# Fitting a minibinder to a basic helical face of uS15

Arginine and lysine side chains are charged at the tip and greasy along the stem. Where they mingle with exposed hydrophobic residues, a binder has to reconcile charge pairing, nonpolar packing and the cost of displacing water. That was the problem posed by this largely helical site on small ribosomal subunit protein uS15 from Dehalococcoides mccartyi.

Target sequence: MDKQEKSLIINEFKKSENDTGSTEVQVALLTARIHQLTTHMIANKHDFHTKRSLLTLVGRRRRLLSYMRNNNGAGYQELIANLGLRK

Starting minibinder, 91 residues: MSEKEIDEKIEKISKEAFEALVELVMAQIDYNDDPENEEANEKALKKAQENLIKELRKLSREDRKIYLLQIRLFAGEDGALREVYEELKNQ

Backbone model:
Amino acid sequence: MDKQEKSLIINEFKKSENDTGSTEVQVALLTARIHQLTTHMIANKHDFHTKRSLLTLVGRRRRLLSYMRNNNGAGYQELIANLGLRK
Amino acid sequence: MSEKEIDEKIEKISKEAFEALVELVMAQIDYNDDPENEEANEKALKKAQENLIKELRKLSREDRKIYLLQIRLFAGEDGALREVYEELKNQ
């Protein structure tokens, strides 16, 4: 994912003008990367390195979402609605 | 054992179990990230879950424990990954 794609996602999900690393931004970036990797894996089913990367990103997103659900339930609900994720 | 060490081991233990784990994770992503196709995604998720359980039962108890540590990293409080972990954790 290049700098321009990152900036667009950061700008959409930031909670303040200087927010470049909040949980919301990190989850949004991980969701975009996960979808890029799943698209790649559908086209290249024998790429074990991509499969390993996918597992890593999914685990990281899951941990961040669990943290957010436990510590900011309203923000969690807003984020998953904005990203189109199931509850 | 660190997450990196676990990740390196699960590929080497069984290609078939690793592929089944990835397929379940991908089915979970579709279920979570594509709610408009719920019925099809639920069927795929259940089938991937059954296949992973089958592959993990083929492993030695020691090797299965390594996989269950990895599954626990991805599992939520409920759902298909949690069910695999709960089904096999004492076997």

All structures and effects on binding were computational predictions, and none was measured. A script chose the mutations and applied them to the running best.

## Polar edges and the end of helix 2

The first design carried I10A+D33G. Binder Ile10 had only grazed target Arg52, while binder Asp33 had hydrogen-bonded to target His35, paired with Arg61 and rested against Leu85. Predicted affinity fell. The variant could not be placed reliably on the target. Glycine may have loosened helix 2, although neither mutation was tested alone.

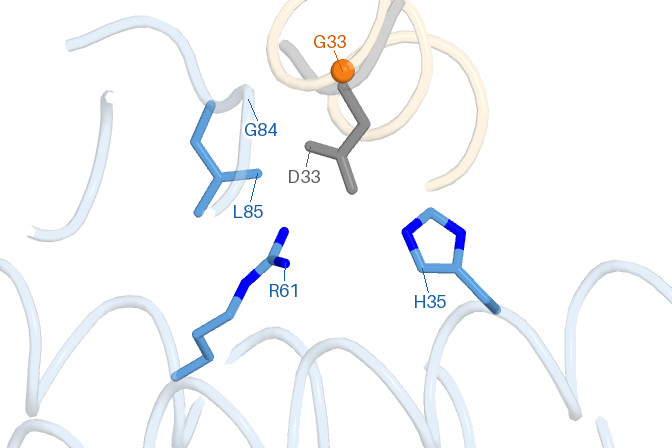
D33G near target His35, Arg61 and Leu85, with the old side chain gray, the new one orange and target residues blue. These views use one predicted model apiece and draw its polar contacts as dashes; the text counts only contacts that most of the models share.

K15G+D33N replaced the same aspartate, along with binder Lys15, which had brushed target Phe48. The pair was predicted to impair binding, so the start remained the running best. Again no dependable pose emerged. A helical glycine was a possible cause, but its effect could not be separated from that of the asparagine.

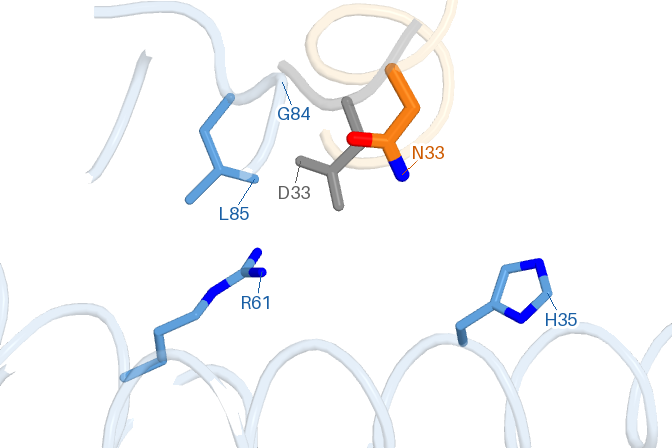
D33N beside target His35, Arg61 and Leu85.

I29W enlarged a binder side chain that had nestled among target Ile34, Leu54 and Val58. This design was expected to be a weaker binder and was dropped. Its placement was uncertain, perhaps because the indole was too bulky for that space.

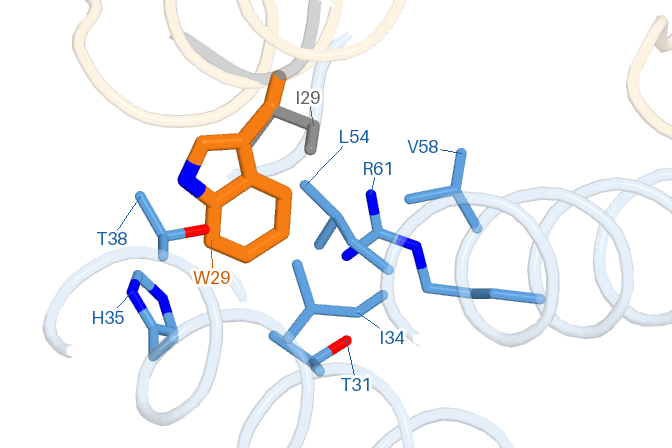
I29W among target Ile34, Thr38, Leu54 and Val58.

D7Q+D33S changed binder Asp7, which had formed a salt bridge and a backbone hydrogen bond with target Arg52, and binder Asp33, the partner of target His35 and Arg61. Predicted affinity rose, and this became the running best. Binder Gln7 hydrogen-bonded to target Thr56 and the Arg52 backbone, while binder Ser33 just reached target His35. Binder Glu11 now paired with target Arg52, and binder Ile29 lost its earlier packing. The longer glutamine may have helped, though credit could not be divided. The salt bridge from position 33 was evidently dispensable here.

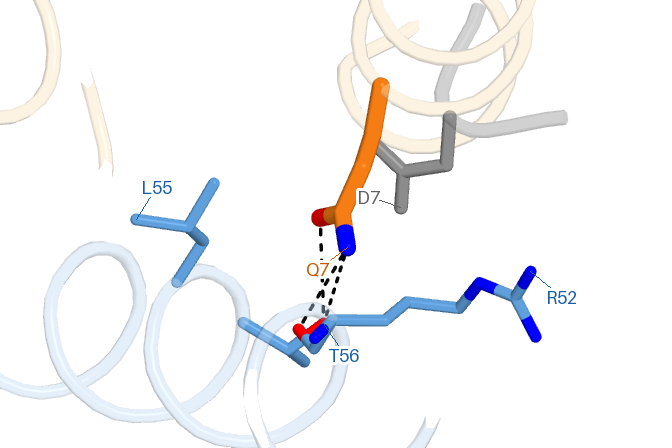
D7Q with target Arg52, Leu55 and Thr56.

## Helix 1 and the hydrophobic center

E11D shortened binder Glu11, which had lain against target Phe48 and Arg52. Predicted binding was essentially unchanged, and the mutation was not kept. The aspartate lost that packing but retained the salt bridge to target Arg52, suggesting that either acid would serve.

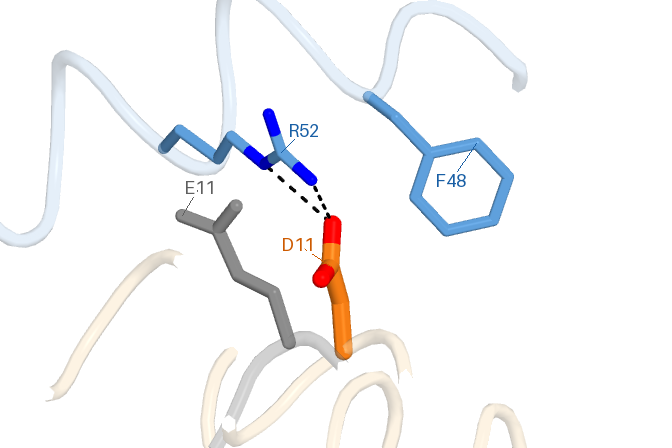
E11D beside target Phe48 and Arg52.

Q70R+F74R altered helix 4, where binder Gln70 had skimmed target Leu55 and binder Phe74 had covered target Leu55, Val58 and Gly59. Predicted affinity fell sharply, and the pair was discarded. No trustworthy pose remained. The added positive charges probably suited neither the nonpolar patch nor the target arginines around it.

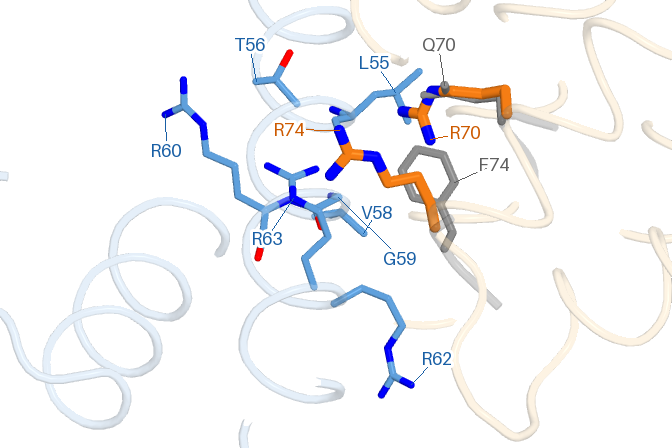
Q70R+F74R laid onto the earlier pose, near target Leu55, Val58, Arg62 and Arg63.

F74H put a smaller, more polar ring over that same patch. It was predicted to bind about equally well, leaving the running best in place. Binder His74 touched only target Leu55, so full coverage by a phenyl ring seemed unnecessary.

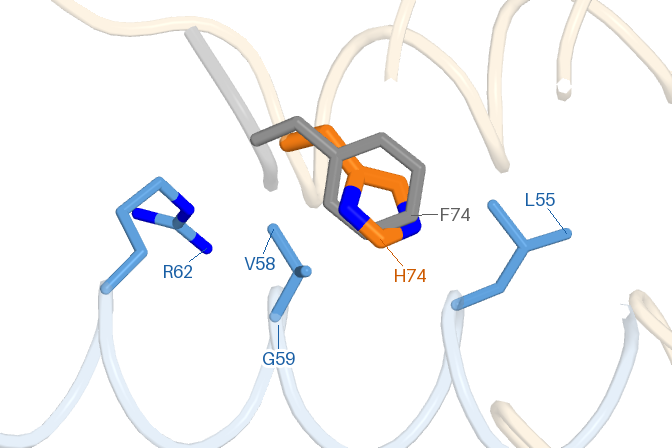
F74H with target Leu55, Val58, Gly59 and Arg62.

F18S+I29D replaced binder Phe18, which had contacted target Phe48, Lys51 and Leu55, and binder Ile29, by then against target Thr38. The design was expected to be a much weaker binder and was set aside. It had no reliable bound arrangement. Losing hydrophobic surface along helix 2 was the likely cause, with each mutation's share unknown.

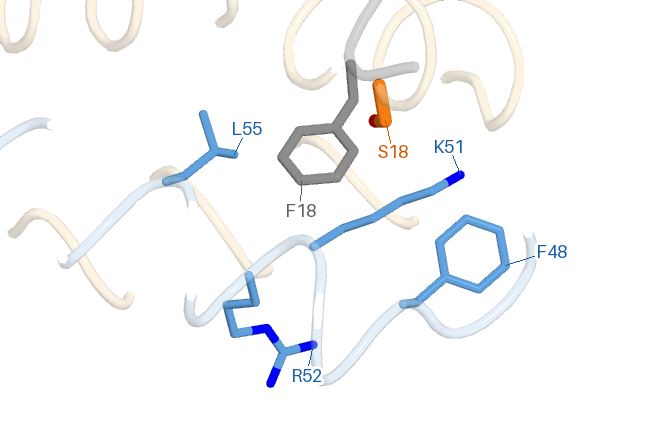
F18S near target Phe48, Lys51 and Leu55.

Q7Y exchanged the binder glutamine that had hydrogen-bonded to target Arg52 and Thr56. Predicted affinity held level, and glutamine stayed. The tyrosine lay against target Arg52, Leu55 and Thr56, while binder Glu3 paired with target Arg60. These contacts may have offset the lost hydrogen bonds.

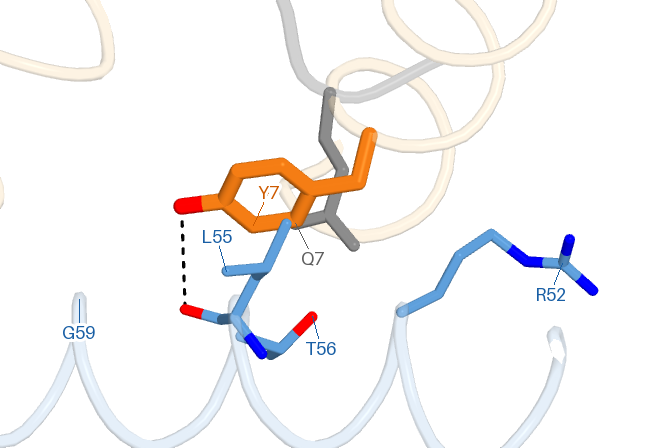
Q7Y beside target Arg52, Leu55 and Thr56.

F74Y added a hydroxyl to the binder ring covering target Leu55, Val58 and Gly59. It made little difference to predicted binding and was not adopted. Tyrosine kept the same partners, which suggested there was room for the hydroxyl but little benefit from it.

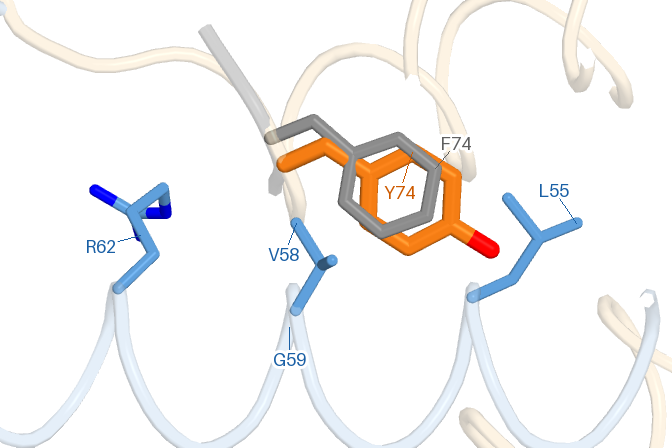
F74Y with target Leu55, Val58 and Gly59.

F18L+E77D trimmed binder Phe18, against target Phe48, Lys51 and Leu55, and binder Glu77, paired with target Arg69. Together they were predicted to impair binding and were dropped. The leucine reached only target Phe48, and the aspartate had no lasting partner. Reduced reach at either position could have explained the decline.

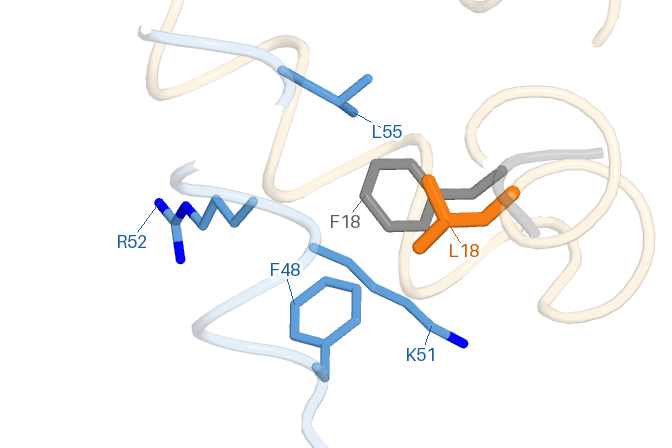
F18L near target Phe48, Lys51 and Leu55.

## Helix 4 and its neighbors

L73E put an acid where binder Leu73 had lightly touched target Arg62. Predicted affinity stayed about the same, so leucine was retained. The glutamate only skirted target Arg62 and Arg63 and formed no salt bridge. Proximity to opposite charges apparently was not enough.

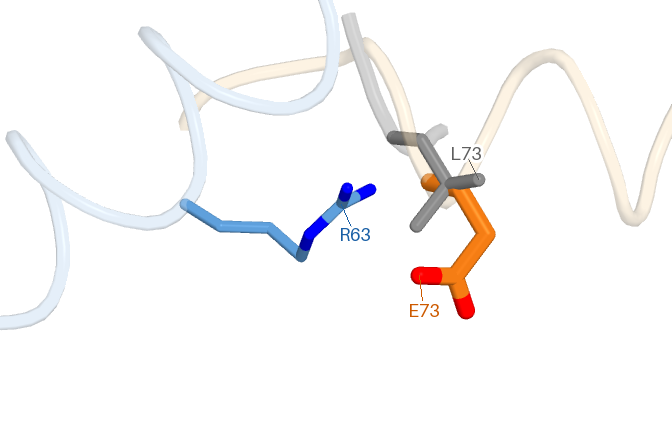
L73E near target Arg63.

F74N replaced the binder ring over target Leu55, Val58 and Gly59 with a small amide. It was predicted to improve binding and became the running best. Binder Asn74 hydrogen-bonded to the backbone of target Leu55, and binder Gln70 settled against that leucine. Binder Tyr31 also gained a backbone hydrogen bond with target Arg86. These gains plausibly outweighed the lost ring packing.

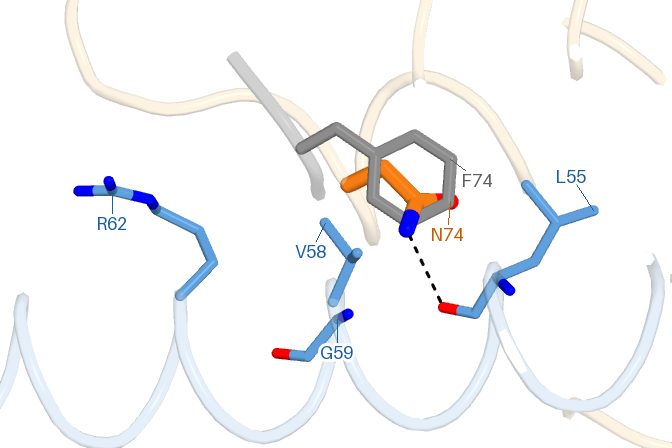
F74N beside target Leu55, Val58 and Gly59.

N51K+N74F changed binder Asn51, which had no persistent target contact, and binder Asn74, bonded to the target Leu55 backbone. Predicted affinity fell, and both asparagines stayed. The lysine found no partner, while the phenylalanine regained its old packing in place of the hydrogen bond. Undoing the preceding gain could have accounted for this, though the lysine might also have contributed.

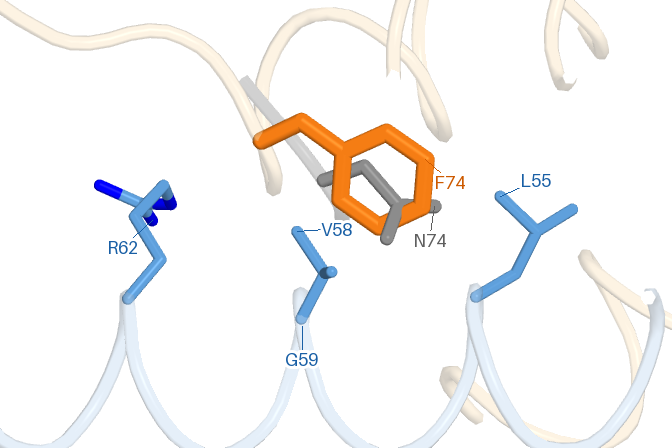
N74F with target Leu55, Val58 and Gly59.

## Helices 2 and 4 and their adjoining loops

L21I+P35I altered binder Leu21, which had leaned on target Leu55, and binder Pro35, a loop residue glancing off target Arg86. The result was expected to be a weaker binder and was not kept. It adopted a different pose, with binder Ile21 on target Phe48 and binder Ile35 against target Arg62, Leu65, Arg69 and Tyr76. A β-branched helix residue or a more flexible loop may have disfavored the earlier arrangement.

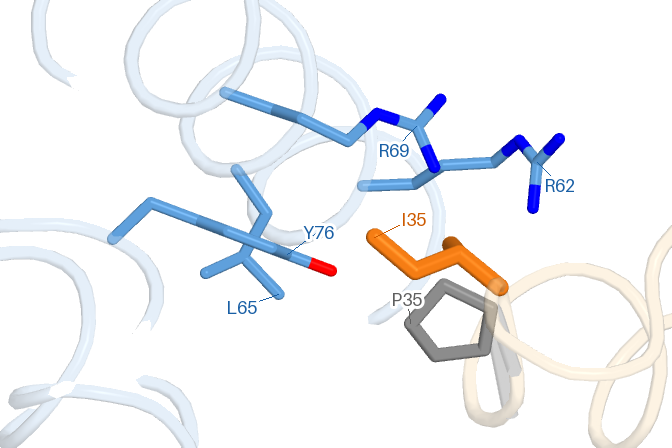
P35I near target Arg62, Leu65, Arg69 and Tyr76, with the old binder laid onto the new pose.

D30M replaced binder Asp30, a helix 2 residue without a stable target partner. Predicted affinity rose, making this the running best. Methionine made no consistent contact either, so the contacts did not explain the gain. Its greater preference for helices was one possibility.

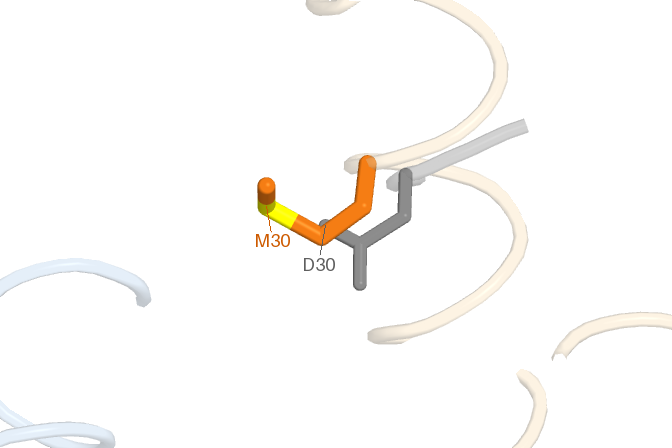
D30M, with no target residue close enough to be drawn.

N74F+D78F changed binder Asn74, which had bonded to the target Leu55 backbone and touched Val58, and binder Asp78, a loop residue in faint contact with target Lys87. This design was expected to be a stronger binder and was carried forward. Both rings met target Val58, and binder Phe74 also covered target Gly59. Binder Met30 now reached target Thr38 and Ile42, and binder Glu3 paired with target Arg62. Since phenylalanine at 74 had earlier trailed asparagine, its value may have depended on binder Phe78 or Met30, but D78F was never tested alone.

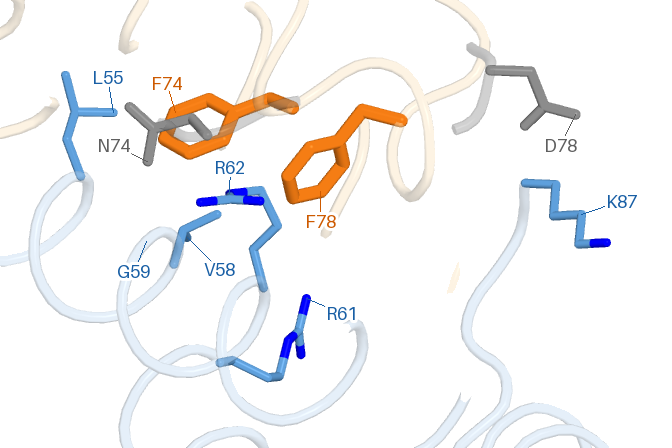
N74F+D78F near target Leu55, Val58, Gly59 and Lys87.

## The whole interface

That last design was the overall best and was predicted to bind far better than the start. It carried D7Q+D30M+D33S+D78F, with position 74 back at its original phenylalanine.

Final sequence: MSEKEIQEKIEKISKEAFEALVELVMAQIMYNSDPENEEANEKALKKAQENLIKELRKLSREDRKIYLLQIRLFAGEFGALREVYEELKNQ

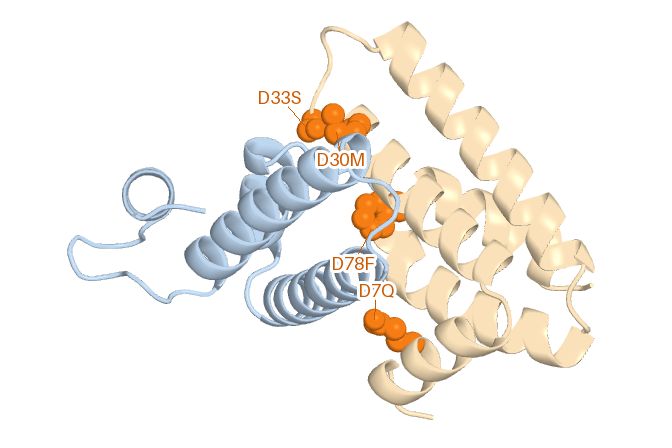
The final complex, with the target pale blue, the binder pale orange and side chains that differ from the start as orange spheres.

The predictions favored a hydrophobic stripe along binder helix 2. Binder Phe18, Val22 and Val25 covered the region around target Leu55, while binder Met26, Ile29 and Met30 gathered around target Thr38. Binder position 74 accepted several uncharged side chains. Asparagine did best as a single mutation, while the best design paired Phe74 with Phe78 over target Val58.

Around that center, the predictions favored polar groups with definite partners. Binder Gln7 and Ser33 supplied hydrogen bonds, and binder Tyr31 engaged target Arg86. Binder Glu3, Glu11, Glu19 and Glu77 paired with target Arg62 and Arg63, Arg52, Lys51 and Arg61, respectively.

They disfavored tryptophan at binder position 29. On the less certain evidence of paired mutations, they also argued against glycines within helices, arginines at 70 and 74, smaller or polar replacements for binder Phe18 and Ile29, and changing binder Leu21 and Pro35 together.